Designing a minibinder against a Chitinophaga NAD(P)H-dependent oxidoreductase

The starting design was a 94-residue minibinder that rested two helices and the loop between them against an NAD(P)H-dependent oxidoreductase from Chitinophaga. All structures and binding effects described here were computed, and none was measured in an experiment.

Target sequence: MSILISKLNWRYATKRMTGEKVPDQKIESILEAIRLSASSAGLQPYTIYVISNAALKKEIYEKACHQLQVIESSHLLVFASKTNITDQYIREIVANTAGIRNIPVETLDGYFNMVKGYNDTLTHEQRANGAARQTYIALGTALIASAFEEVDASPMEGFNPLMVDEILGLKEKELQSVVLLALGYRNKEADLLTNAKKARKTRDQLYVEIK

Starting binder sequence: SDLELDDAEQFVEDFLNGQFSVFDDEGDYTIEYIAQRLKDAADYTDDPKLRKLMLEFAADLEDELDDDDDGRRRRLGDAGDLLDRFRRFVRRRR

Folding the sequences together gives this model.
């Protein structure tokens, strides 16, 4: 069994955490892994709020997400995706690439025109939905990275996104919250799922091979 | 239903509904599991009215436990079943 599969078997979405703090070095490794996540056209259409403040986590728990791992976590990550993709945003991404590669921004004019041309075919809703899909790649990366650091990671839906967005002022930043992630350490005594077998589709249920 | 919930009752309904938003596995929730989560959450609750409501509903859930299977706990069918039980409990309290 590969170390990757071993770590993926080890992790699960724990519902209770001990409150023990994840060391800063592990948090930074997880955040760097997320930053390196792939996205369509490299647009990275998300901002991730990294919350260790106990009062803010308690406010989110009380008003928006009534799952105990929110308040028991070491860190709560709020994955927020862009509600629109503007020409200006594409310009900013292209300029950042040019700066990092130390090339004139004009070298990337063809790339800009291709991304803009496609984006112009999309409605506002399609752009928002596309951004949310890219944000769930970053979440997948976070789950794997956390497992390699032996940090428990509990993704959460079923929260009140309008309330999270209000608490964090996301609407004013043209962002919407799409998924939460609690980082911490499992409480084996309190969590029902500690010894549960992972339930996944069988190979025949999940894959269709076409050779 | 025409049932209007006060702030504490609305919190508990939202809390119960949130227990079914899980990754990895769809929950096979027992009455014992939900009752325990209510009691644990009450420890984080400063509002005496909300704390009392959570503990009373946890006790109501525990009163329906059946030991015919020698320590086994009765399973909840789905989120709708749990929410319906809570709404009936609220009506009985009024």

On the binder's first helix, Phe11 lay against target Tyr61, Glu62 and His66, while Phe15 packed on the same histidine and Gln19 hydrogen-bonded to its backbone. In the binder's loop, Val22 touched target Lys15, and Phe23 sat on target Pro155 and Glu157.

Along the binder's second helix, Tyr33 met target Leu192, Arg37 bonded to the backbone of target Lys15, and Asp40 paired with target Arg16. Binder Tyr44 covered target Leu68, Ile71 and Glu72, and just past the helix, Asp46 formed a salt bridge with target Lys58. Each round altered the working design, meaning the best binder so far, and was judged against it.

1. The first substitution was p.Tyr33Lys, at a second-helix tyrosine that leaned on target Leu192. The modelled interface deteriorated. Lysine still reached the leucine, and binder Asp14 gained contact with target His66, but binder Gln19 lost its hydrogen bond to that histidine's backbone. A flexible, charged chain probably covered the leucine less well than an aromatic ring. Tyr33 stayed.

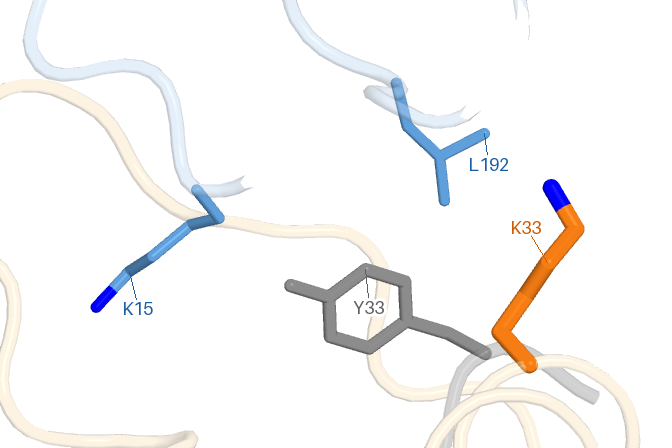
The p.Tyr33Lys site with target Lys15 and Leu192, showing the old side chain in gray, the new one in orange and target residues in blue. These views use one predicted model apiece and draw its polar contacts as dashes; only those that persist from model to model count as bonds in the text.

2. With p.Asp40Ala, the second helix gave up an aspartate that packed against target Arg16 and formed a salt bridge with it. The change was predicted to strengthen binding and entered the working design. Alanine only grazed target Arg16 and Leu68, while binder Arg37 gained packing on Leu68 and binder Phe11 lost contact with target Tyr61. A salt bridge does not always repay the cost of stripping water from its charges, and the smaller residue may also have let Arg37 settle more favorably.

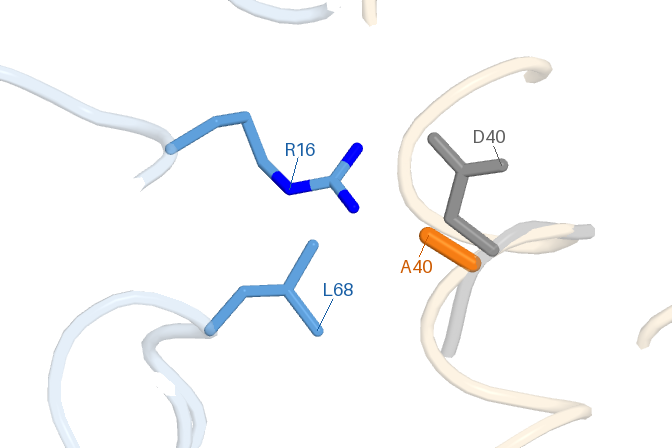
The p.Asp40Ala site beside target Arg16 and Leu68.

3. This round combined p.Asp25Glu and p.Arg73Lys. Binder Asp25 had touched target Tyr12 and formed salt bridges with Lys198 and Arg200, whereas binder Arg73 had no lasting target contact. Predicted affinity was essentially unchanged, and neither substitution was kept. Glu25 retained only the Arg200 bridge, Lys73 stayed off the target, and binder Tyr44 gained a backbone hydrogen bond to target Lys58. Keeping a negative charge near this basic patch may have been sufficient.

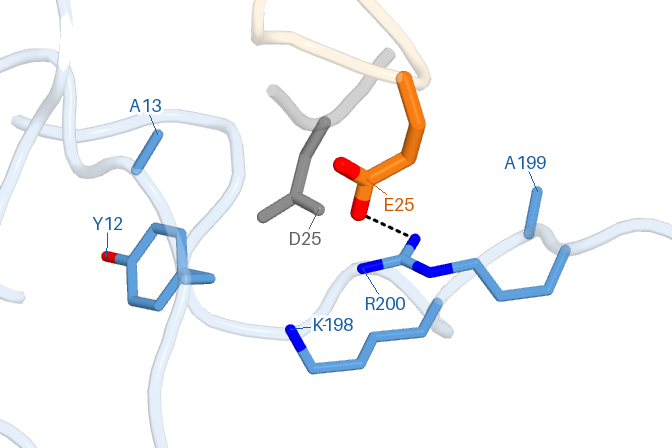
The p.Asp25Glu site with target Tyr12, Lys198 and Arg200.

4. In the first helix, p.Gly18Gln added a side chain where glycine had made only a backbone hydrogen bond to target Gln67. The calculation favored it, and Gln18 was carried forward with Ala40. Glutamine preserved the original bond, packed on target His66 and hydrogen-bonded to the backbones of target Ala64 and His66. Its amide seemed well suited to these available backbone groups, evidently outweighing the loss of the bridge between binder Asp25 and target Lys198.

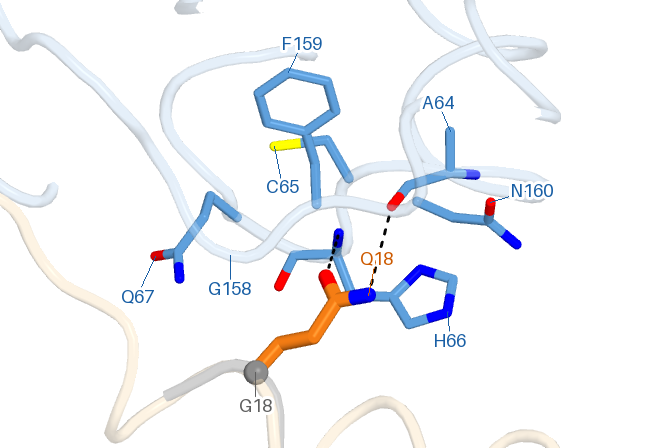
The p.Gly18Gln site with target Ala64, His66, Gln67 and neighboring residues.

5. Next came p.Ala40Trp, replacing the alanine that lightly brushed target Arg16 and Leu68. It was expected to reduce affinity greatly, so alanine remained. Tryptophan packed on Arg16, but binder Arg37 lost its hydrogen bonds to target Lys15 and Gln67, and binder Ser21 left target Gly158. The bulky ring probably crowded Arg37, one helical turn away. Of the three residues tried at position 40, the smallest fared best.

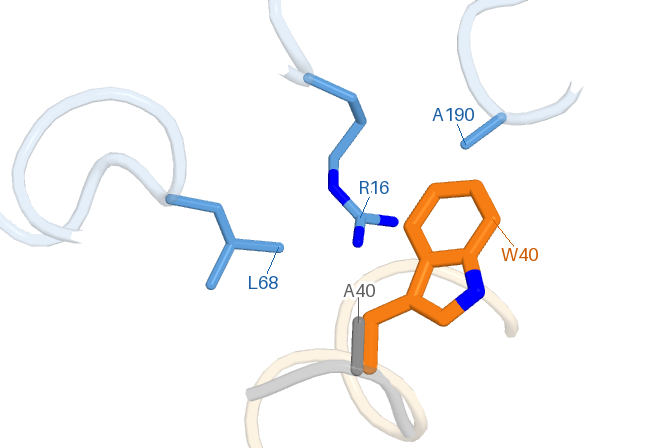
The p.Ala40Trp site with target Arg16, Leu68 and Ala190.

6. The pair p.Gln19Ala and p.Ala41Tyr altered both helices. Binder Gln19 had bonded to the backbone of target His66, and Ala41 had made glancing contact with target Tyr61 and Leu68. The variant was strongly disfavored and set aside. It could not be placed reliably on the target, leaving its contacts unknown. A lost hydrogen bond, a tyrosine too large for its space, or both could have been responsible.

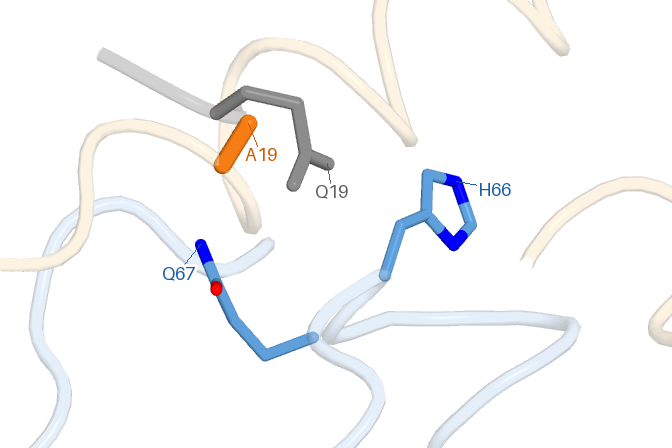
The p.Gln19Ala site near target His66 and Gln67, with the variant laid onto the working design's pose.

7. The substitution p.Phe23Ala removed the ring from a loop residue that rested on target Pro155 and Glu157. Binding was predicted to weaken, and Phe23 was retained. Alanine still touched both residues, but a methyl group offers much less surface than a phenyl ring. The likely loss was in how fully the side chain filled this site, which also lay near target Tyr136 and Leu139.

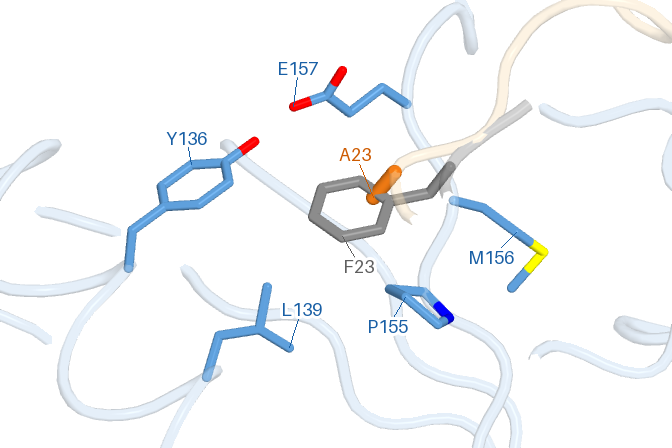
The p.Phe23Ala site among target Tyr136, Leu139, Pro155, Met156 and Glu157.

8. Here p.Phe23Ser replaced the same ring on target Pro155 and Glu157, while p.Asp46Leu replaced the salt-bridge partner of target Lys58. The modelled interface deteriorated sharply, and both were discarded. Ser23 made no stable contact, and Leu46 scarcely reached Lys58. Binder Ser21 also lost target Gly158, and binder Asp24 lost its salt bridge with target Arg200. These losses suggested that the loop had loosened without its hydrophobic anchor, although the effect of Leu46 could not be separated out.

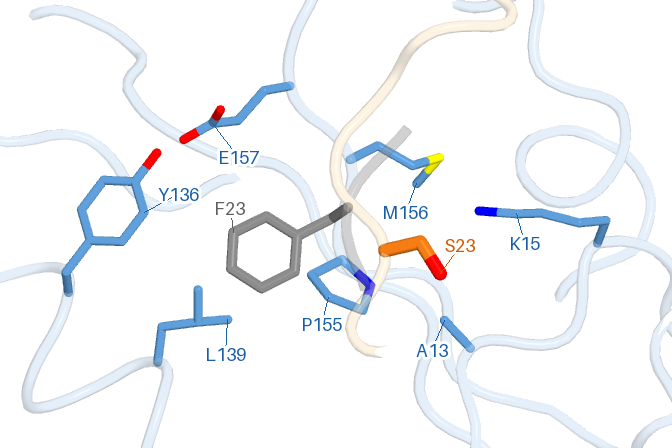
The p.Phe23Ser site with target Tyr136, Leu139, Pro155, Glu157 and surrounding residues.

9. A charge reversal, p.Asp46Lys, was made at the aspartate paired with target Lys58. The calculation showed no clear preference, and the working design kept Asp46. The new lysine sat close to Lys58, putting two positive charges together. Water may have screened them, and the result suggested that the original salt bridge contributed little.

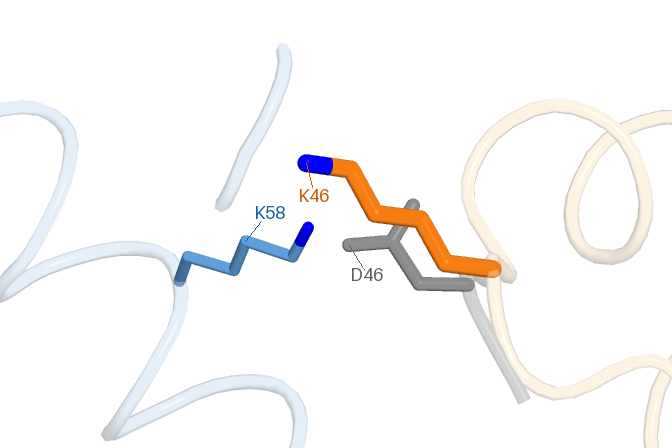
The p.Asp46Lys site opposite target Lys58.

10. The substitutions p.Glu26Arg and p.Arg73Gln were made together. Binder Glu26 had only skimmed target Lys197 and Lys198, and Arg73 had no steady partner on the target. Expected affinity stayed about level, so neither was adopted. Arg26 packed on target Tyr12 and Ala196 and bonded to the backbones of target Thr194 and Ala196, while Gln73 remained unengaged. The new contacts may have been offset by the cost of ordering a long, positive side chain near target lysines.

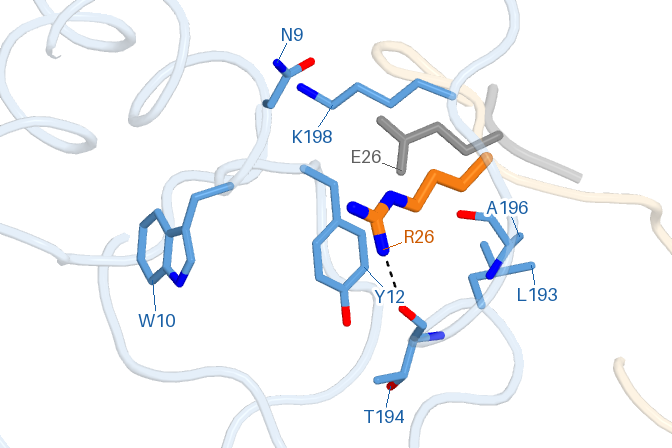
The p.Glu26Arg site with target Tyr12, Thr194, Ala196 and Lys198.

11. Two histidines were introduced by p.Gln19His and p.Glu26His, replacing the glutamine bonded to the backbone of target His66 and the glutamate at the edge of target Lys197 and Lys198. The pair was predicted to weaken binding and was dropped. His19 had no persistent contact, and His26 just brushed target Leu193 and Ala199. Binder Phe11 regained target Tyr61, but Ser21 lost target Gly158 and Arg37 lost its bond to target Gln69. A rigid ring may have been unable to reproduce glutamine's hydrogen bond, though either substitution could have contributed.

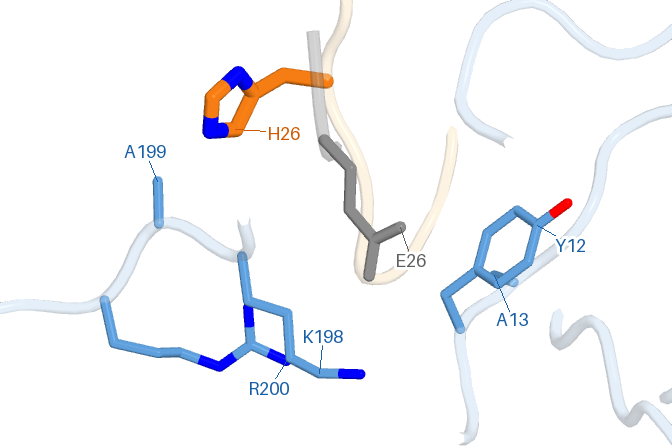
The p.Glu26His site with target Tyr12, Lys198, Ala199 and Arg200.

12. In the loop, p.Ser21His enlarged a residue that lay against target Gly158. The modelled interface neither improved nor deteriorated appreciably, and Ser21 stayed. Histidine rested on the same glycine and found no additional partner, so the position appeared to have room for a ring without rewarding one.

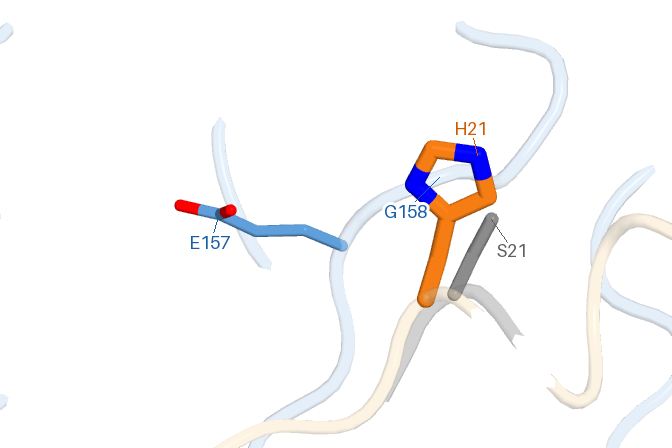
The p.Ser21His site next to target Glu157 and Gly158.

13. Two second-helix tyrosines were exchanged in p.Tyr33His and p.Tyr44Trp. Tyr33 had contacted target Leu192, while Tyr44 had covered target Leu68, Ile71 and Glu72 and hydrogen-bonded to the glutamate. The calculation disfavored the pair, so both tyrosines remained. His33 still met Leu192, but Trp44 kept only Ile71 and added a backbone hydrogen bond to target Lys58. Binder Gln18 lost its bond to target Gln67, and Val22 lost target Lys15, with which binder Arg37 traded a hydrogen bond for packing. The differently shaped rings may have shifted the binder's seating, but their individual effects were unresolved.

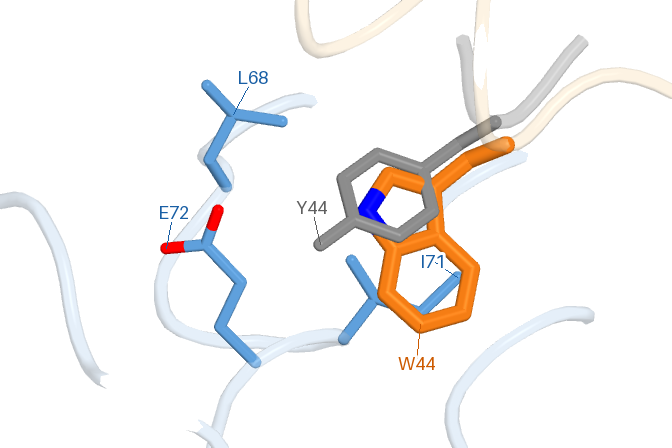
The p.Tyr44Trp site facing target Leu68, Ile71 and Glu72.

14. This round paired p.Arg37Lys with p.Tyr44Phe. Binder Arg37 had packed on target Leu68 and bonded to target Gln67, Gln69 and the Lys15 backbone, while Tyr44 had combined its packing with a bond to target Glu72. Together the substitutions were expected to reduce affinity, and they were not kept. Lys37 touched only Leu68 and Phe44 only target Ile71, with all of those hydrogen bonds gone. Lysine lacks arginine's branched array of donors and phenylalanine lacks tyrosine's hydroxyl, so either change could explain the outcome.

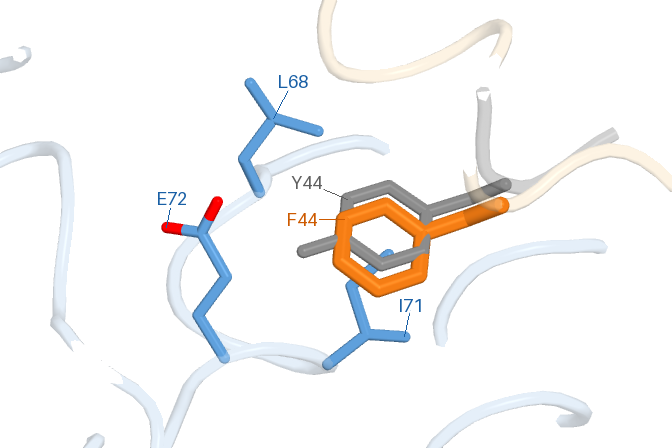
The p.Tyr44Phe site with target Leu68, Ile71 and Glu72.

15. With p.Gln19Asp and p.Glu26Leu, the binder again changed at the glutamine bonded to target His66 and the glutamate bordering target Lys197 and Lys198. Predicted binding weakened greatly, and the working design stood. No dependable bound arrangement emerged. Aspartate is shorter than glutamine and its charged side chain cannot donate a hydrogen bond, which offered a plausible cause. Every variant lacking Gln19 had fared worse, although each also carried a second substitution.

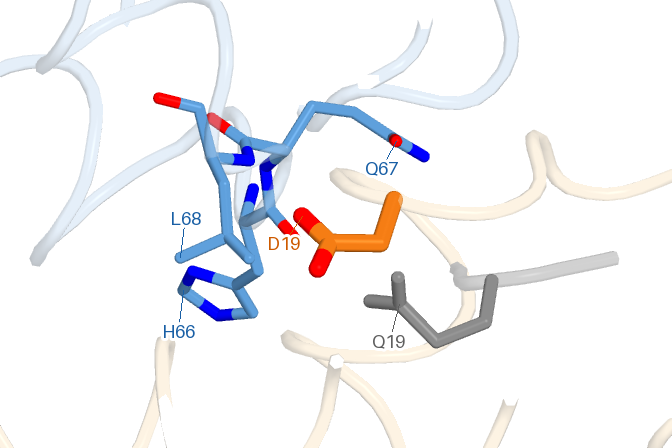
The p.Gln19Asp site near target His66, Gln67 and Leu68, with the variant superimposed on the working design's pose.

16. The next pair was p.Phe11Trp and p.Asp66Ala. Binder Phe11 had been lying against target Glu62 and His66, whereas binder Asp66 had no regular target contact. The modelled interface improved, and both substitutions joined the working design. Trp11 packed on target Tyr61 and His66 and hydrogen-bonded to the backbone of Glu62, while Ala66 stayed out of contact. The indole, with its broader face and NH donor, was the likelier source of the gain, but it was not tested alone.

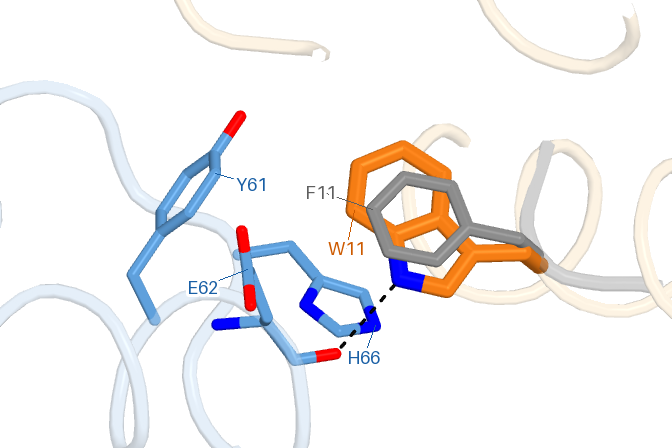
The p.Phe11Trp site with target Tyr61, Glu62 and His66.

17. Two loop positions changed in p.Val22Asn and p.Arg74Asp. Binder Val22 had touched target Lys15, and Arg74 had made no sustained contact. Predicted affinity hardly moved, and neither was taken up. Neither new residue engaged the target steadily, and binder Gln36 lost its packing on target Leu192. The lost contacts may have been peripheral, although the contacts alone did not explain the even outcome.

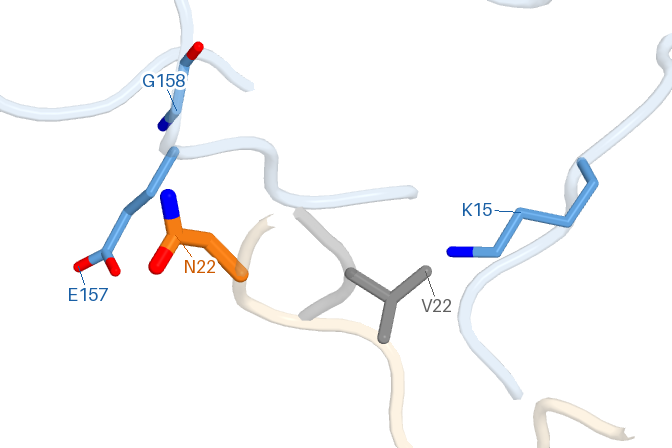
The p.Val22Asn site with target Lys15, Glu157 and Gly158.

The best design overall came from round 16 and carried p.Phe11Trp, p.Gly18Gln, p.Asp40Ala and p.Asp66Ala. The calculation favored it over the starting design by a wide margin, and its interface was predicted with confidence.

Final binder sequence: SDLELDDAEQWVEDFLNQQFSVFDDEGDYTIEYIAQRLKAAADYTDDPKLRKLMLEFAADLEDELADDDDGRRRRLGDAGDLLDRFRRFVRRRR

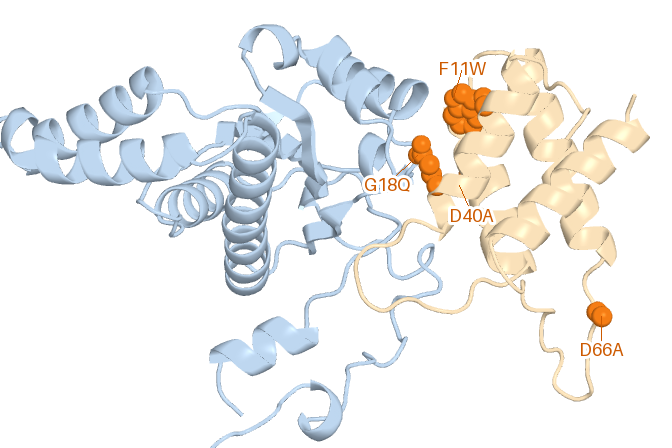
The final complex, with the target in pale blue, the binder in pale orange and side chains that differ from the start as orange spheres.

Against this target, the predictions favored a first helix that surrounded target His66 with both packing and hydrogen bonds to the nearby backbone. That meant aromatic residues at binder positions 11 and 15, probably best with tryptophan at 11, and glutamines at 18 and 19. In the loop, they favored a large hydrophobic ring at 23 against target Tyr136, Leu139, Pro155 and Glu157. The best design also kept acids at binder positions 24 and 25 facing target Arg200, with Asp24 reaching target Arg11 as well.

On the second helix, the predictions favored tyrosine at 33 over target Leu192, arginine at 37 bonding to target Lys15, Gln67 and Gln69, a small residue at 40, and tyrosine at 44 reaching target Glu72. The evidence for binder positions 11, 19, 37 and 44 came only from paired substitutions, and 15 and 24 were never varied. Positions 21, 22, 26 and 46 each tolerated at least one replacement without benefit. The calculations argued against shrinking Phe23, placing bulk at 40 or lysine at 33, and, less directly, against giving up the hydrogen-bonding groups of Gln19, Arg37 and Tyr44.